A leucine sits near the start of a helix, right beside an aspartate, offering a binder a greasy surface with a negative charge at its edge. It belongs to our target, a cyanophycin synthase-like N-terminal domain-containing protein from Eggerthellaceae. Every structure and outcome we discuss is computed, and none comes from an assay.

Target sequence: MDRPVRIERIVVRRDRIVCEVAIPDPRMRRTTPILSRRALDSYPTLAHHACINEKGKTFGAVIEGTSVPHLLEHMIIDEQVRRSSCDAASFTGTTRWVDEDAGVARIEVSFADDLCALASAKEAEHRLNDAMRRCFQ

Starting minibinder, 85 residues: GKLERFREFLRRLEALIARMPDSEDSRRLAAKARELQQLSPEEIEDARFLMGDDIFAFASKDEYIVFSTNPDGEPDLLVVYVEDQ

Folding the sequences together gives this model.
């Protein structure tokens, strides 16, 4: 029953979902090289997502040292890609800490289909938790 | 057709409920499944639901239901509310 990352609440807006995310354990709030490798094994296209960041213009540039909610955002995008005829460029997302010391984050991800976005968020949460459990034991 | 897909969706939901321990959540989900069983063919044609391999979603008037039927994982249910404005 261990869920290192918990989507506590989702609000469906006209063209996006807004996810409230909790990561109670401070050791699990940042990605590691091992977690990043496992994520890329499951979602090889994550590396090519457009993502303006301090190291470049792709998510692959920061995946080894970004926030776990940021990784979850991109996993939700790739789950939507898997379930649709759209590519990753069709979706936008943002992530921020609401309170990093408490492990509370907010993810916004656009969608073309609300049910697809919801299923994608749940599957991404499941897969991320599975990968994290293996990394920390 | 959509009617056959809805029947399979409902069968998967009922199978999930059968695996859940008795709780307020499982009883609420069972009540929702009973409501879905009462839909007419016309209502089913208007229904919005998604069937994946292991993840399913259904839209109702004021909420969404998202659930997993993965037999190796924990039964998992997420109820999502729609903001009116």
């Amino acid at each position: 029953m261990d869920r290192p990352v918990r989507i506590e609440r989702i609000v469906v807006r006209r063209d996006r979902i807004v996810c409230e995310v909790a990561i109670p354990d401070p050791r699990m709030r940042r990605t590691t090289p091992i977690l990043s490798r496992r994520a890329l094994d499951s979602y090889p296209t994550l590396a090519h997502h457009a993502c303006i960041n301090e190291k470049g213009k792709t998510f692959g540039a920061v995946i080894e040292g970004t926030s776990v909610p940021h990784l979850l955002e991109h996993m939700i995008i790739d789950e939507q890609v898997r379930r649709s005829s759209c590519d990753a460029a069709s979706f936008t997302g943002t992530t921020r800490w609401v309170d990093e010391d408490a492990g509370v984050a907010r993810i916004e991800v656009s969608f073309a289909d609300d049910l697809c976005a919801l299923a994608s968020a749940k599957e991404a949460e499941h897969r991320l938790n599975d990968a994290m459990r293996r990394c920390f034991q | 057709g959509k009617l056959e897909r809805f029947r399979e969706f409902l069968r998967r939901l009922e199978a999930l409920i059968a695996r859940m321990p008795d709780s307020e959540d499982s009883r609420r989900l069972a009540a929702k499944a009973r409501e879905l069983q009462q839909l007419s063919p016309e209502e089913i044609e208007d229904a919005r639901f998604l069937m994946g391999d292991d993840i399913f979603a259904f839209a109702s008037k004021d909420e969404y239901i998202v659930f997993s039927t993965n037999p190796d994982g924990e039964p998992d249910l997420l109820v999502v509310y729609v903001e009116d404005q």

That pair is the target's Leu115 and Asp114. Their helix continues through Leu118, Ala119, Lys122 and His126, and a strand from Ile7 to Arg13 forms the other side of the site. The binder meets this surface mainly with four strands. Each trial makes one or more swaps in the working design, our best binder so far.

## Trial 1: Positions 50, 59, 64 and 66

We swap leucine 50 to methionine, alanine 59 to tyrosine, tyrosine 64 to tryptophan and valine 66 to phenylalanine. Leu50 rests on target Leu115, which Ala59 grazes. Tyr64 lies against target Val12, Leu115 and Leu118 and hydrogen-bonds to Asp114, while Val66 meets target Leu118 and Lys122. Is it correct to say that this variant outperforms the start?

Prediction: Incorrect; it underperforms.

No reliable bound structure emerges. The added bulk may crowd the interface, but we cannot blame any one swap.

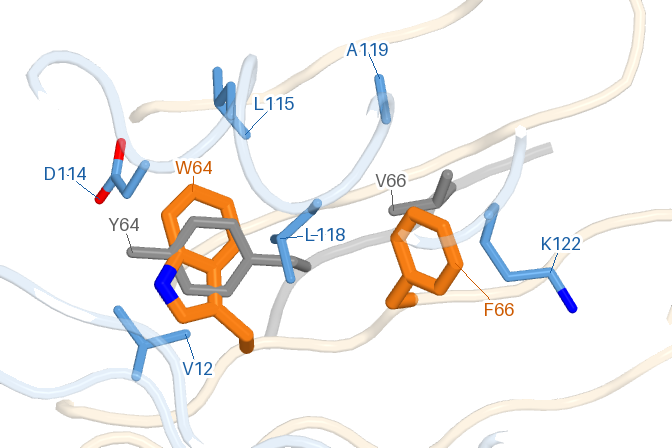
Tyrosine 64 to tryptophan and valine 66 to phenylalanine, with old side chains gray, new ones orange, and target residues including Asp114, Leu115 and Leu118 blue. Only one of the repeated predictions is pictured each time, with dashes for its possible hydrogen bonds; some don't hold up in repeat predictions, and the text doesn't count them.

## Trial 2: Position 81

Take tyrosine 81 to arginine. The tyrosine only brushes target Ile10, Val11 and Val12. Gain, loss or no change?

Prediction: No change, so we keep the starting design.

Arg81 makes a backbone hydrogen bond with target Val12 but brings positive charge near target Arg9. Perhaps the two effects cancel.

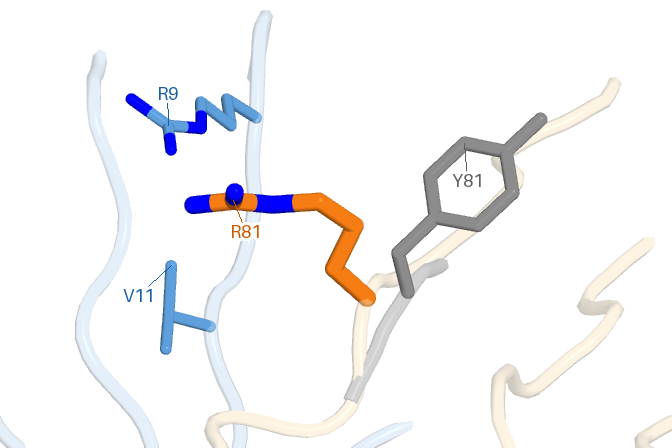
Tyrosine 81 to arginine, beside target Arg9 and Val11.

## Trial 3: Position 70

Now we swap asparagine 70 to aspartate, in the third strand, where the asparagine just reaches target His126. Is this an improvement?

Prediction: Yes, a large improvement, and it becomes the working design.

Asp70 itself holds no steady contact. Elsewhere, binder Ile55 trades target Ala119 and Glu123 for Leu118, binder Leu78 and Val82 pick up target Arg9 and Val12 respectively, and binder Tyr64 leaves target Leu118. The effect may be indirect, since these contacts do not clearly explain it.

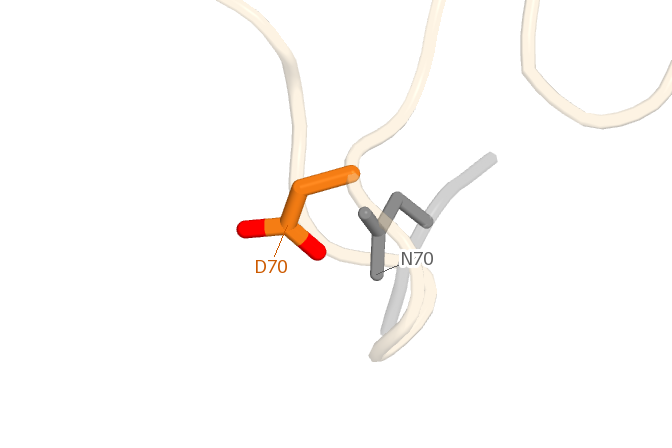
Asparagine 70 to aspartate, with the old binder laid onto the new pose and no target residue near enough to draw.

## Trial 4: Positions 71, 79, 81 and 82

We swap proline 71 to serine, valine 79 to isoleucine, tyrosine 81 to lysine and valine 82 to isoleucine. Pro71 has no steady partner. The backbones of Val79 and Tyr81 pair with the target strand at Glu8, Ile10 and Val12, while Tyr81 leans on target Arg9 and Val82 on target Val12. Is it correct to expect this variant to outperform the working design?

Prediction: Incorrect; it underperforms by a wide margin.

The binder shifts, all three swapped strand residues lose steady contact, and Ser71 merely grazes target Asp130. Disturbed strand pairing is a likely cause.

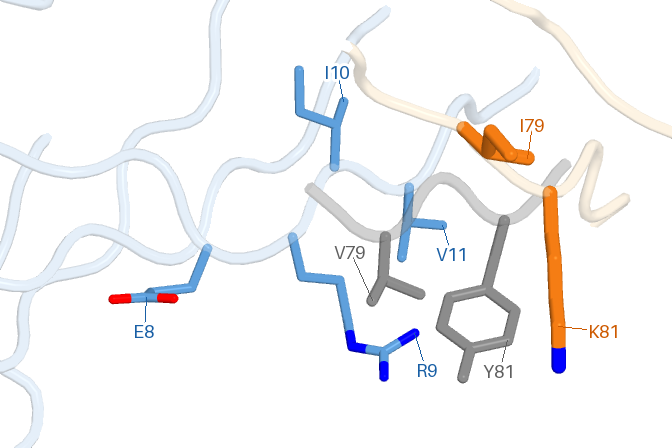
Tyrosine 81 to lysine and valine 79 to isoleucine, along target Glu8 to Val11.

## Trial 5: Positions 48, 49, 77 and 81

Consider arginine 48 to asparagine, phenylalanine 49 to isoleucine, leucine 77 to isoleucine and tyrosine 81 to phenylalanine. Arg48 forms a salt bridge with target Asp114 and touches Leu115. Phe49 skims target Leu115, Leu77 skims target Glu8, and Tyr81 holds the target strand. Gain, loss or no change?

Prediction: A large loss.

The complex cannot be modelled with confidence. Short, neutral asparagine cannot keep the salt bridge, which makes it a suspect, though it is not tested alone.

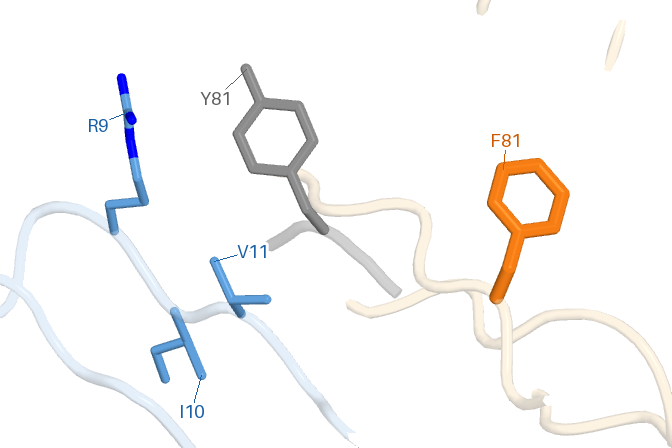
Tyrosine 81 to phenylalanine, laid onto the earlier design's pose beside target Arg9, Ile10 and Val11.

## Trial 6: Positions 48, 64, 81 and 82

Here we swap arginine 48 to tyrosine, tyrosine 64 to isoleucine, tyrosine 81 to phenylalanine and valine 82 to isoleucine. Arg48 and Tyr64 both engage target Asp114, while Tyr81 and Val82 lie on target Arg9 and Val12 respectively. Does this improve on the working design?

Prediction: No, it is a long step backward.

No dependable pose appears. Removing both partners of target Asp114 plausibly hurts, but the fourth-strand swaps may contribute too.

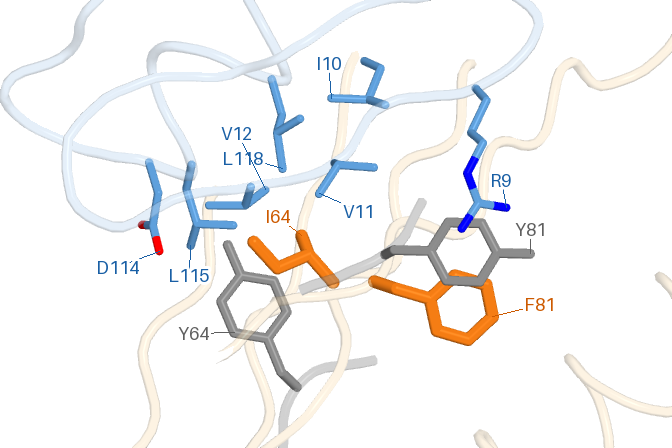
Tyrosine 81 to phenylalanine and tyrosine 64 to isoleucine, with target Arg9 to Val12, Asp114, Leu115 and Leu118.

## Trial 7: Position 81

Try tyrosine 81 to glutamate. The tyrosine rests against target Arg9, and its backbone bonds to target Ile10 and Val12. Is it correct to say that glutamate does better?

Prediction: Incorrect; it does far worse.

Glu81 keeps those backbone bonds and forms a salt bridge with target Arg9, while binder Val82 loses target Val12. An exposed charge pair competes with water and may not repay the lost packing. Since arginine is tolerated in trial 2, on the starting design, we cannot conclude that a ring is essential.

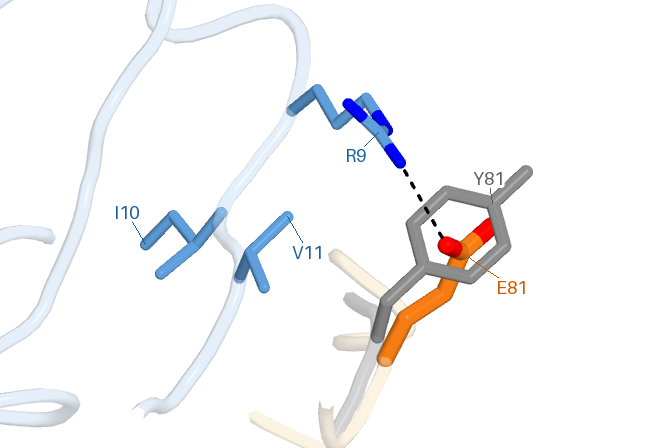
Tyrosine 81 to glutamate, with target Arg9, Ile10 and Val11.

## Trial 8: Position 82

We swap valine 82 to isoleucine, adding one carbon to a side chain that sits against target Val12. Gain, loss or no change?

Prediction: A large loss.

Ile82 hardly reaches target Val12, and binder Asp76 loses its salt bridge with target Arg3. The longer branch probably fits poorly and nudges the binder. This swap may also contribute to the losses in trials 4 and 6.

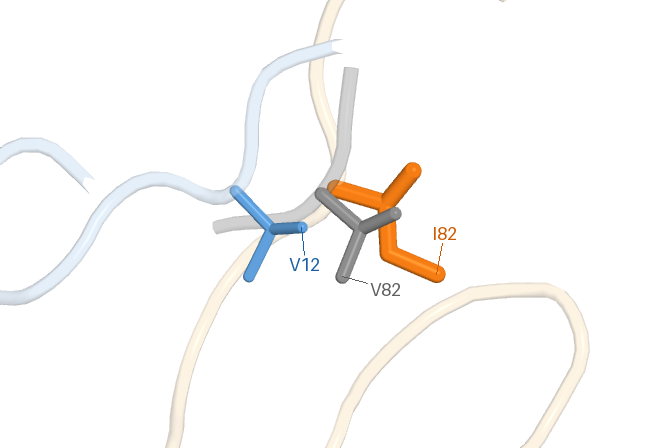
Valine 82 to isoleucine, beside target Val12.

## Trial 9: Position 72

Take aspartate 72 to arginine, at a loop position with no lasting target contact. Is this an improvement?

Prediction: No, it is a step backward.

Arg72 hydrogen-bonds to target His126 and forms a salt bridge with Asp130, but also approaches target Arg133. That repulsion, along with packing lost at target Arg9 and Val12, may outweigh the new bonds.

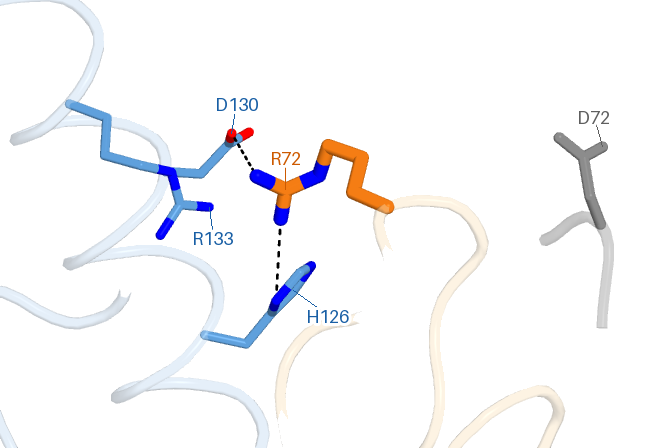
Aspartate 72 to arginine, with the old binder laid onto the new pose near target His126, Asp130 and Arg133.

## Trial 10: Position 71

Next door, we swap proline 71 to threonine. The proline has no steady hold on the target. Is it correct to say that this variant outperforms the working design?

Prediction: Incorrect; it falls far short.

Thr71 finds no partner either, and binder Leu78 and Val82 slip off target Arg9 and Val12. Branched threonine might reshape this loop, but local contacts offer no explanation.

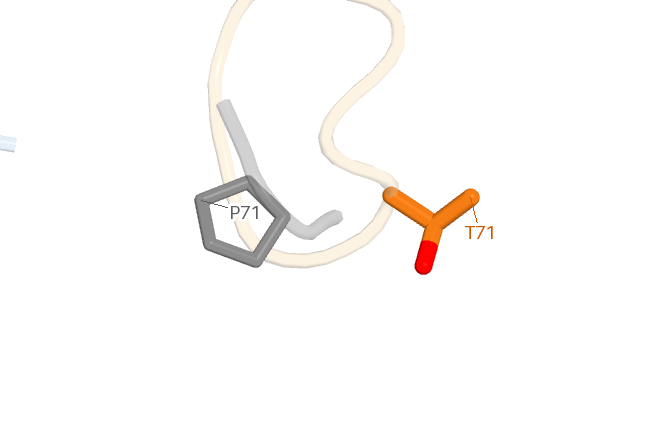
Proline 71 to threonine, with the old binder laid onto the new pose and no target residue near enough to draw.

## Trial 11: Positions 55, 71, 77 and 78

We swap isoleucine 55 to glutamate, proline 71 to methionine, leucine 77 to tyrosine and leucine 78 to tyrosine. Ile55 presses on target Leu118 and Lys122, and Leu78 on target Ile7, Arg9 and Ile10. Leu77 grazes target Glu8, and Pro71 has no steady contact. Gain, loss or no change?

Prediction: A large loss.

The binder's placement becomes uncertain. A charge against the greasy helix face or a bulky ring against the strand could be responsible, but these swaps cannot be separated.

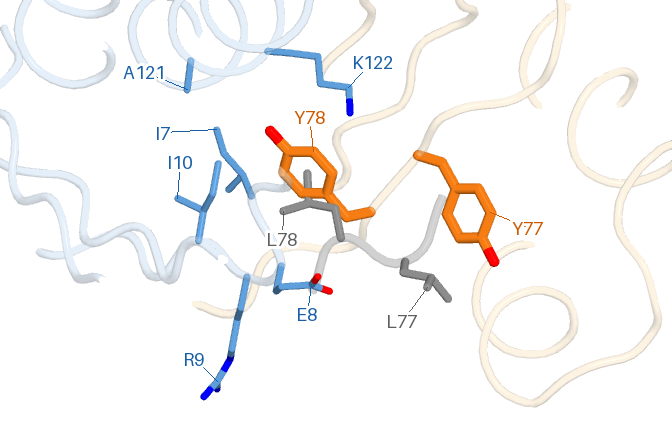
Leucine 78 to tyrosine and leucine 77 to tyrosine, with target Ile7 to Ile10, Ala121 and Lys122.

## Trial 12: Position 50

Consider leucine 50 to isoleucine, which changes shape but not size. The leucine spans target Leu115 and Ala119. Is this an improvement?

Prediction: No, it is a big step backward.

Ile50 keeps target Leu115 but loses Ala119, and binder Val82 and Gln85 let go of target Val12 and Arg14. Branching nearer the backbone probably shortens its reach, and a new salt bridge from binder Arg48 to target Asp113 does not appear to compensate.

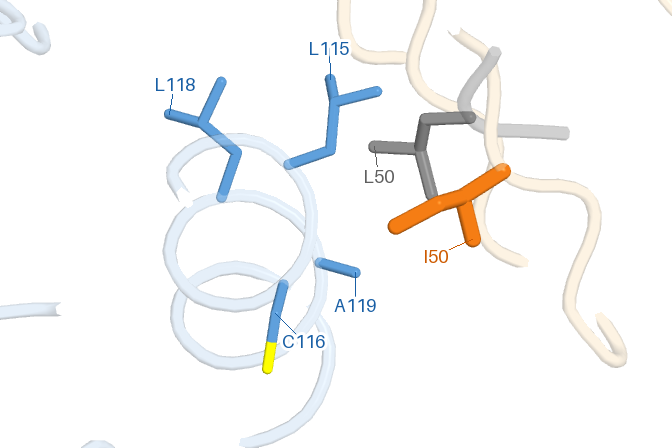
Leucine 50 to isoleucine, with target Leu115, Cys116, Leu118 and Ala119.

## Trial 13: Positions 19, 57, 60 and 69

We swap arginine 19 to alanine, alanine 57 to valine, serine 60 to glycine and threonine 69 to isoleucine. Ala57 brushes target Leu115, and the others have no steady contact. Is it correct to say that this variant outperforms the working design?

Prediction: Correct; it does so by a wide margin, and all four swaps join Asp70 in the working design.

Val57 nestles against target Leu115, Leu118 and Ala119, while Ile69 grazes target His126. Ala19 and Gly60 stay out of contact. Binder Leu50 moves from target Ala119 to Cys116, and binder Ile55 from target Leu118 to Ala119 and Glu123. Valine filling a hydrophobic gap is the likeliest reason, although no variant isolates it.

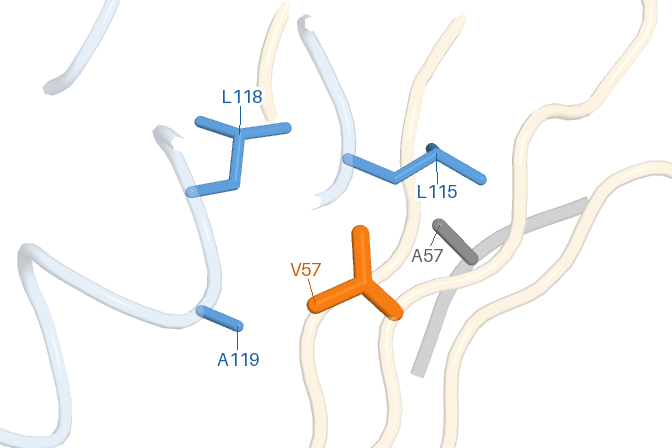
Alanine 57 to valine, with target Leu115, Leu118 and Ala119.

## Trial 14: Positions 50, 70, 80 and 81

Try leucine 50 to glutamate, aspartate 70 to asparagine, valine 80 to arginine and tyrosine 81 to proline. Leu50 covers target Leu115 and Cys116, Asp70 now meets target His126, and Val80 sits among target Ile10, Val11 and Leu118. The Tyr81 backbone bonds to target Val12. Gain, loss or no change?

Prediction: A large loss.

Glu50 retains only target Leu115, and Asn70 touches target Arg3. Arg80 bonds to the backbone of target Glu8 but lies beside the like-charged Arg9. Pro81 loses contact, and binder Glu83 loses its backbone bond to target Val12. Proline lacks an amide hydrogen and probably disrupts strand pairing, while the new charges likely suit their greasy surroundings poorly.

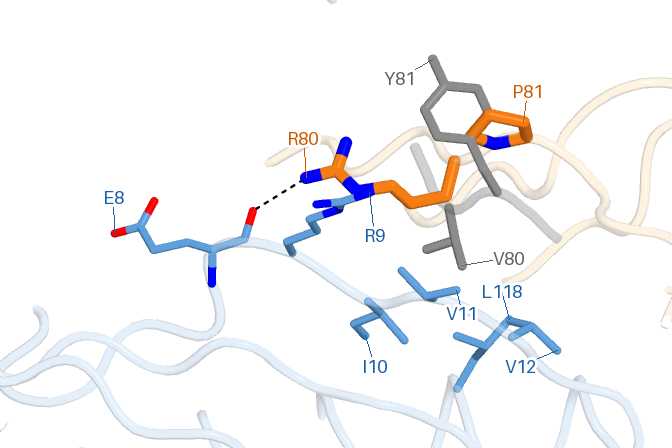
Valine 80 to arginine and tyrosine 81 to proline, with target Glu8 to Val12 and Leu118.

## Trial 15: Position 41

We swap proline 41 to aspartate in the binder's third helix, where the proline has no steady target contact. Is this an improvement?

Prediction: No, it is on par, and Pro41 stays.

Asp41 finds no partner either, so the position probably matters little to the interface.

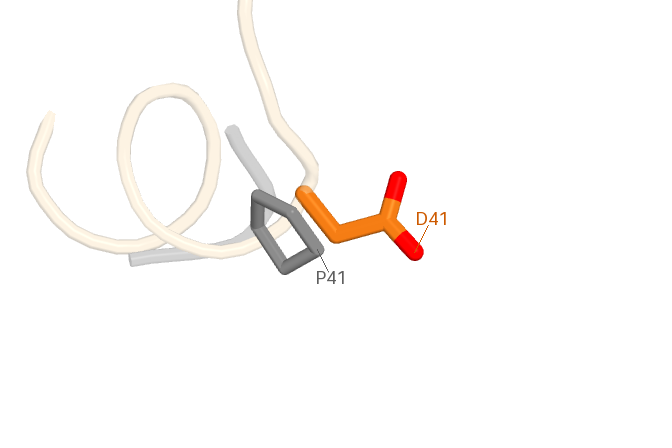
Proline 41 to aspartate, with no target residue near enough to draw.

## Trial 16: Position 71

Take proline 71 to serine, this time alone. The proline still has no steady partner. Is it correct to say that serine does better?

Prediction: Incorrect; performance is on par, and Pro71 stays.

Ser71 hydrogen-bonds to target Asp130 and Arg133, but exposed bonds may do little more than replace those with water. Serine is tolerated here whereas threonine is costly in an earlier working design, so either the side chain or its context could make the difference.

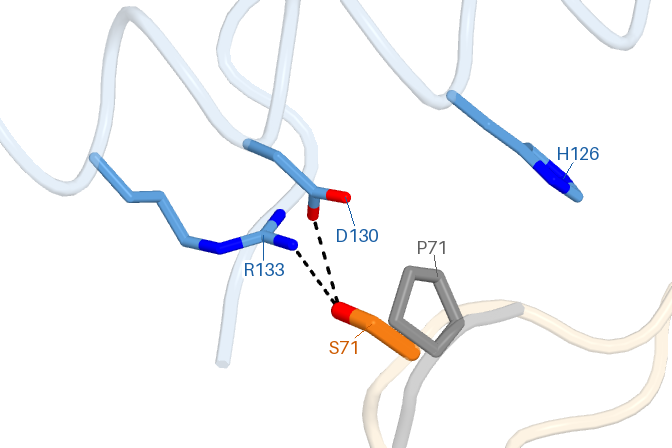
Proline 71 to serine, with target His126, Asp130 and Arg133.

## What the target wants

The best design comes from trial 13. It carries arginine 19 to alanine, alanine 57 to valine, serine 60 to glycine, threonine 69 to isoleucine and asparagine 70 to aspartate. Its interface is confidently modelled, and it is predicted to bind far better than the start.

Final sequence: GKLERFREFLRRLEALIAAMPDSEDSRRLAAKARELQQLSPEEIEDARFLMGDDIFVFAGKDEYIVFSIDPDGEPDLLVVYVEDQ

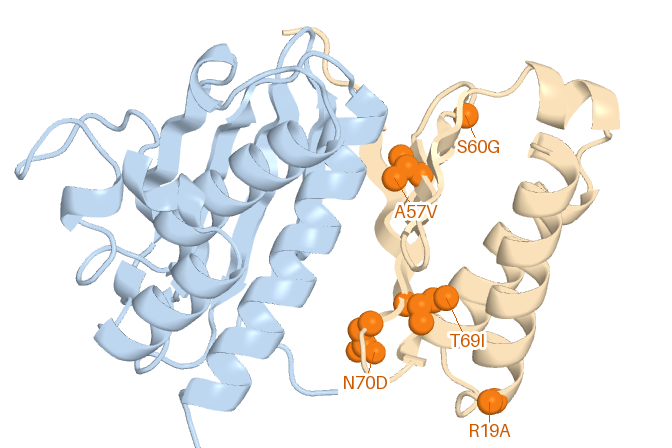
The whole final complex, with the target pale blue, the binder pale orange and side chains that differ from the start as orange spheres.

Against the target helix, the predictions favor modest hydrophobic side chains: binder Leu50, Ile55, Val57 and Val66 cover the face formed by Leu115, Leu118, Ala119 and Lys122. Around it they favor polar partners, with binder Arg48 and Tyr64 at target Asp114, binder Asp76 at target Arg3 and Lys122, and binder Asp70 by target His126. Of these, only Asp70 shows a gain from a single swap.

Along the target strand, they favor intact backbone pairing through binder Tyr81 and Glu83, with Glu83 also bridging to target Arg13. Binder Leu78 and Val80 supply hydrophobic cover for target Ile10.

They disfavor combinations that put charges or bulkier rings on the hydrophobic face, strip target Asp114 of its partners or place proline in the pairing strand. Even isoleucine at binder position 50 or 82 carries a large predicted cost, and new salt bridges from positions 72 and 81 come with predicted losses. On this surface, the predictions favor a close fit over extra polar contacts.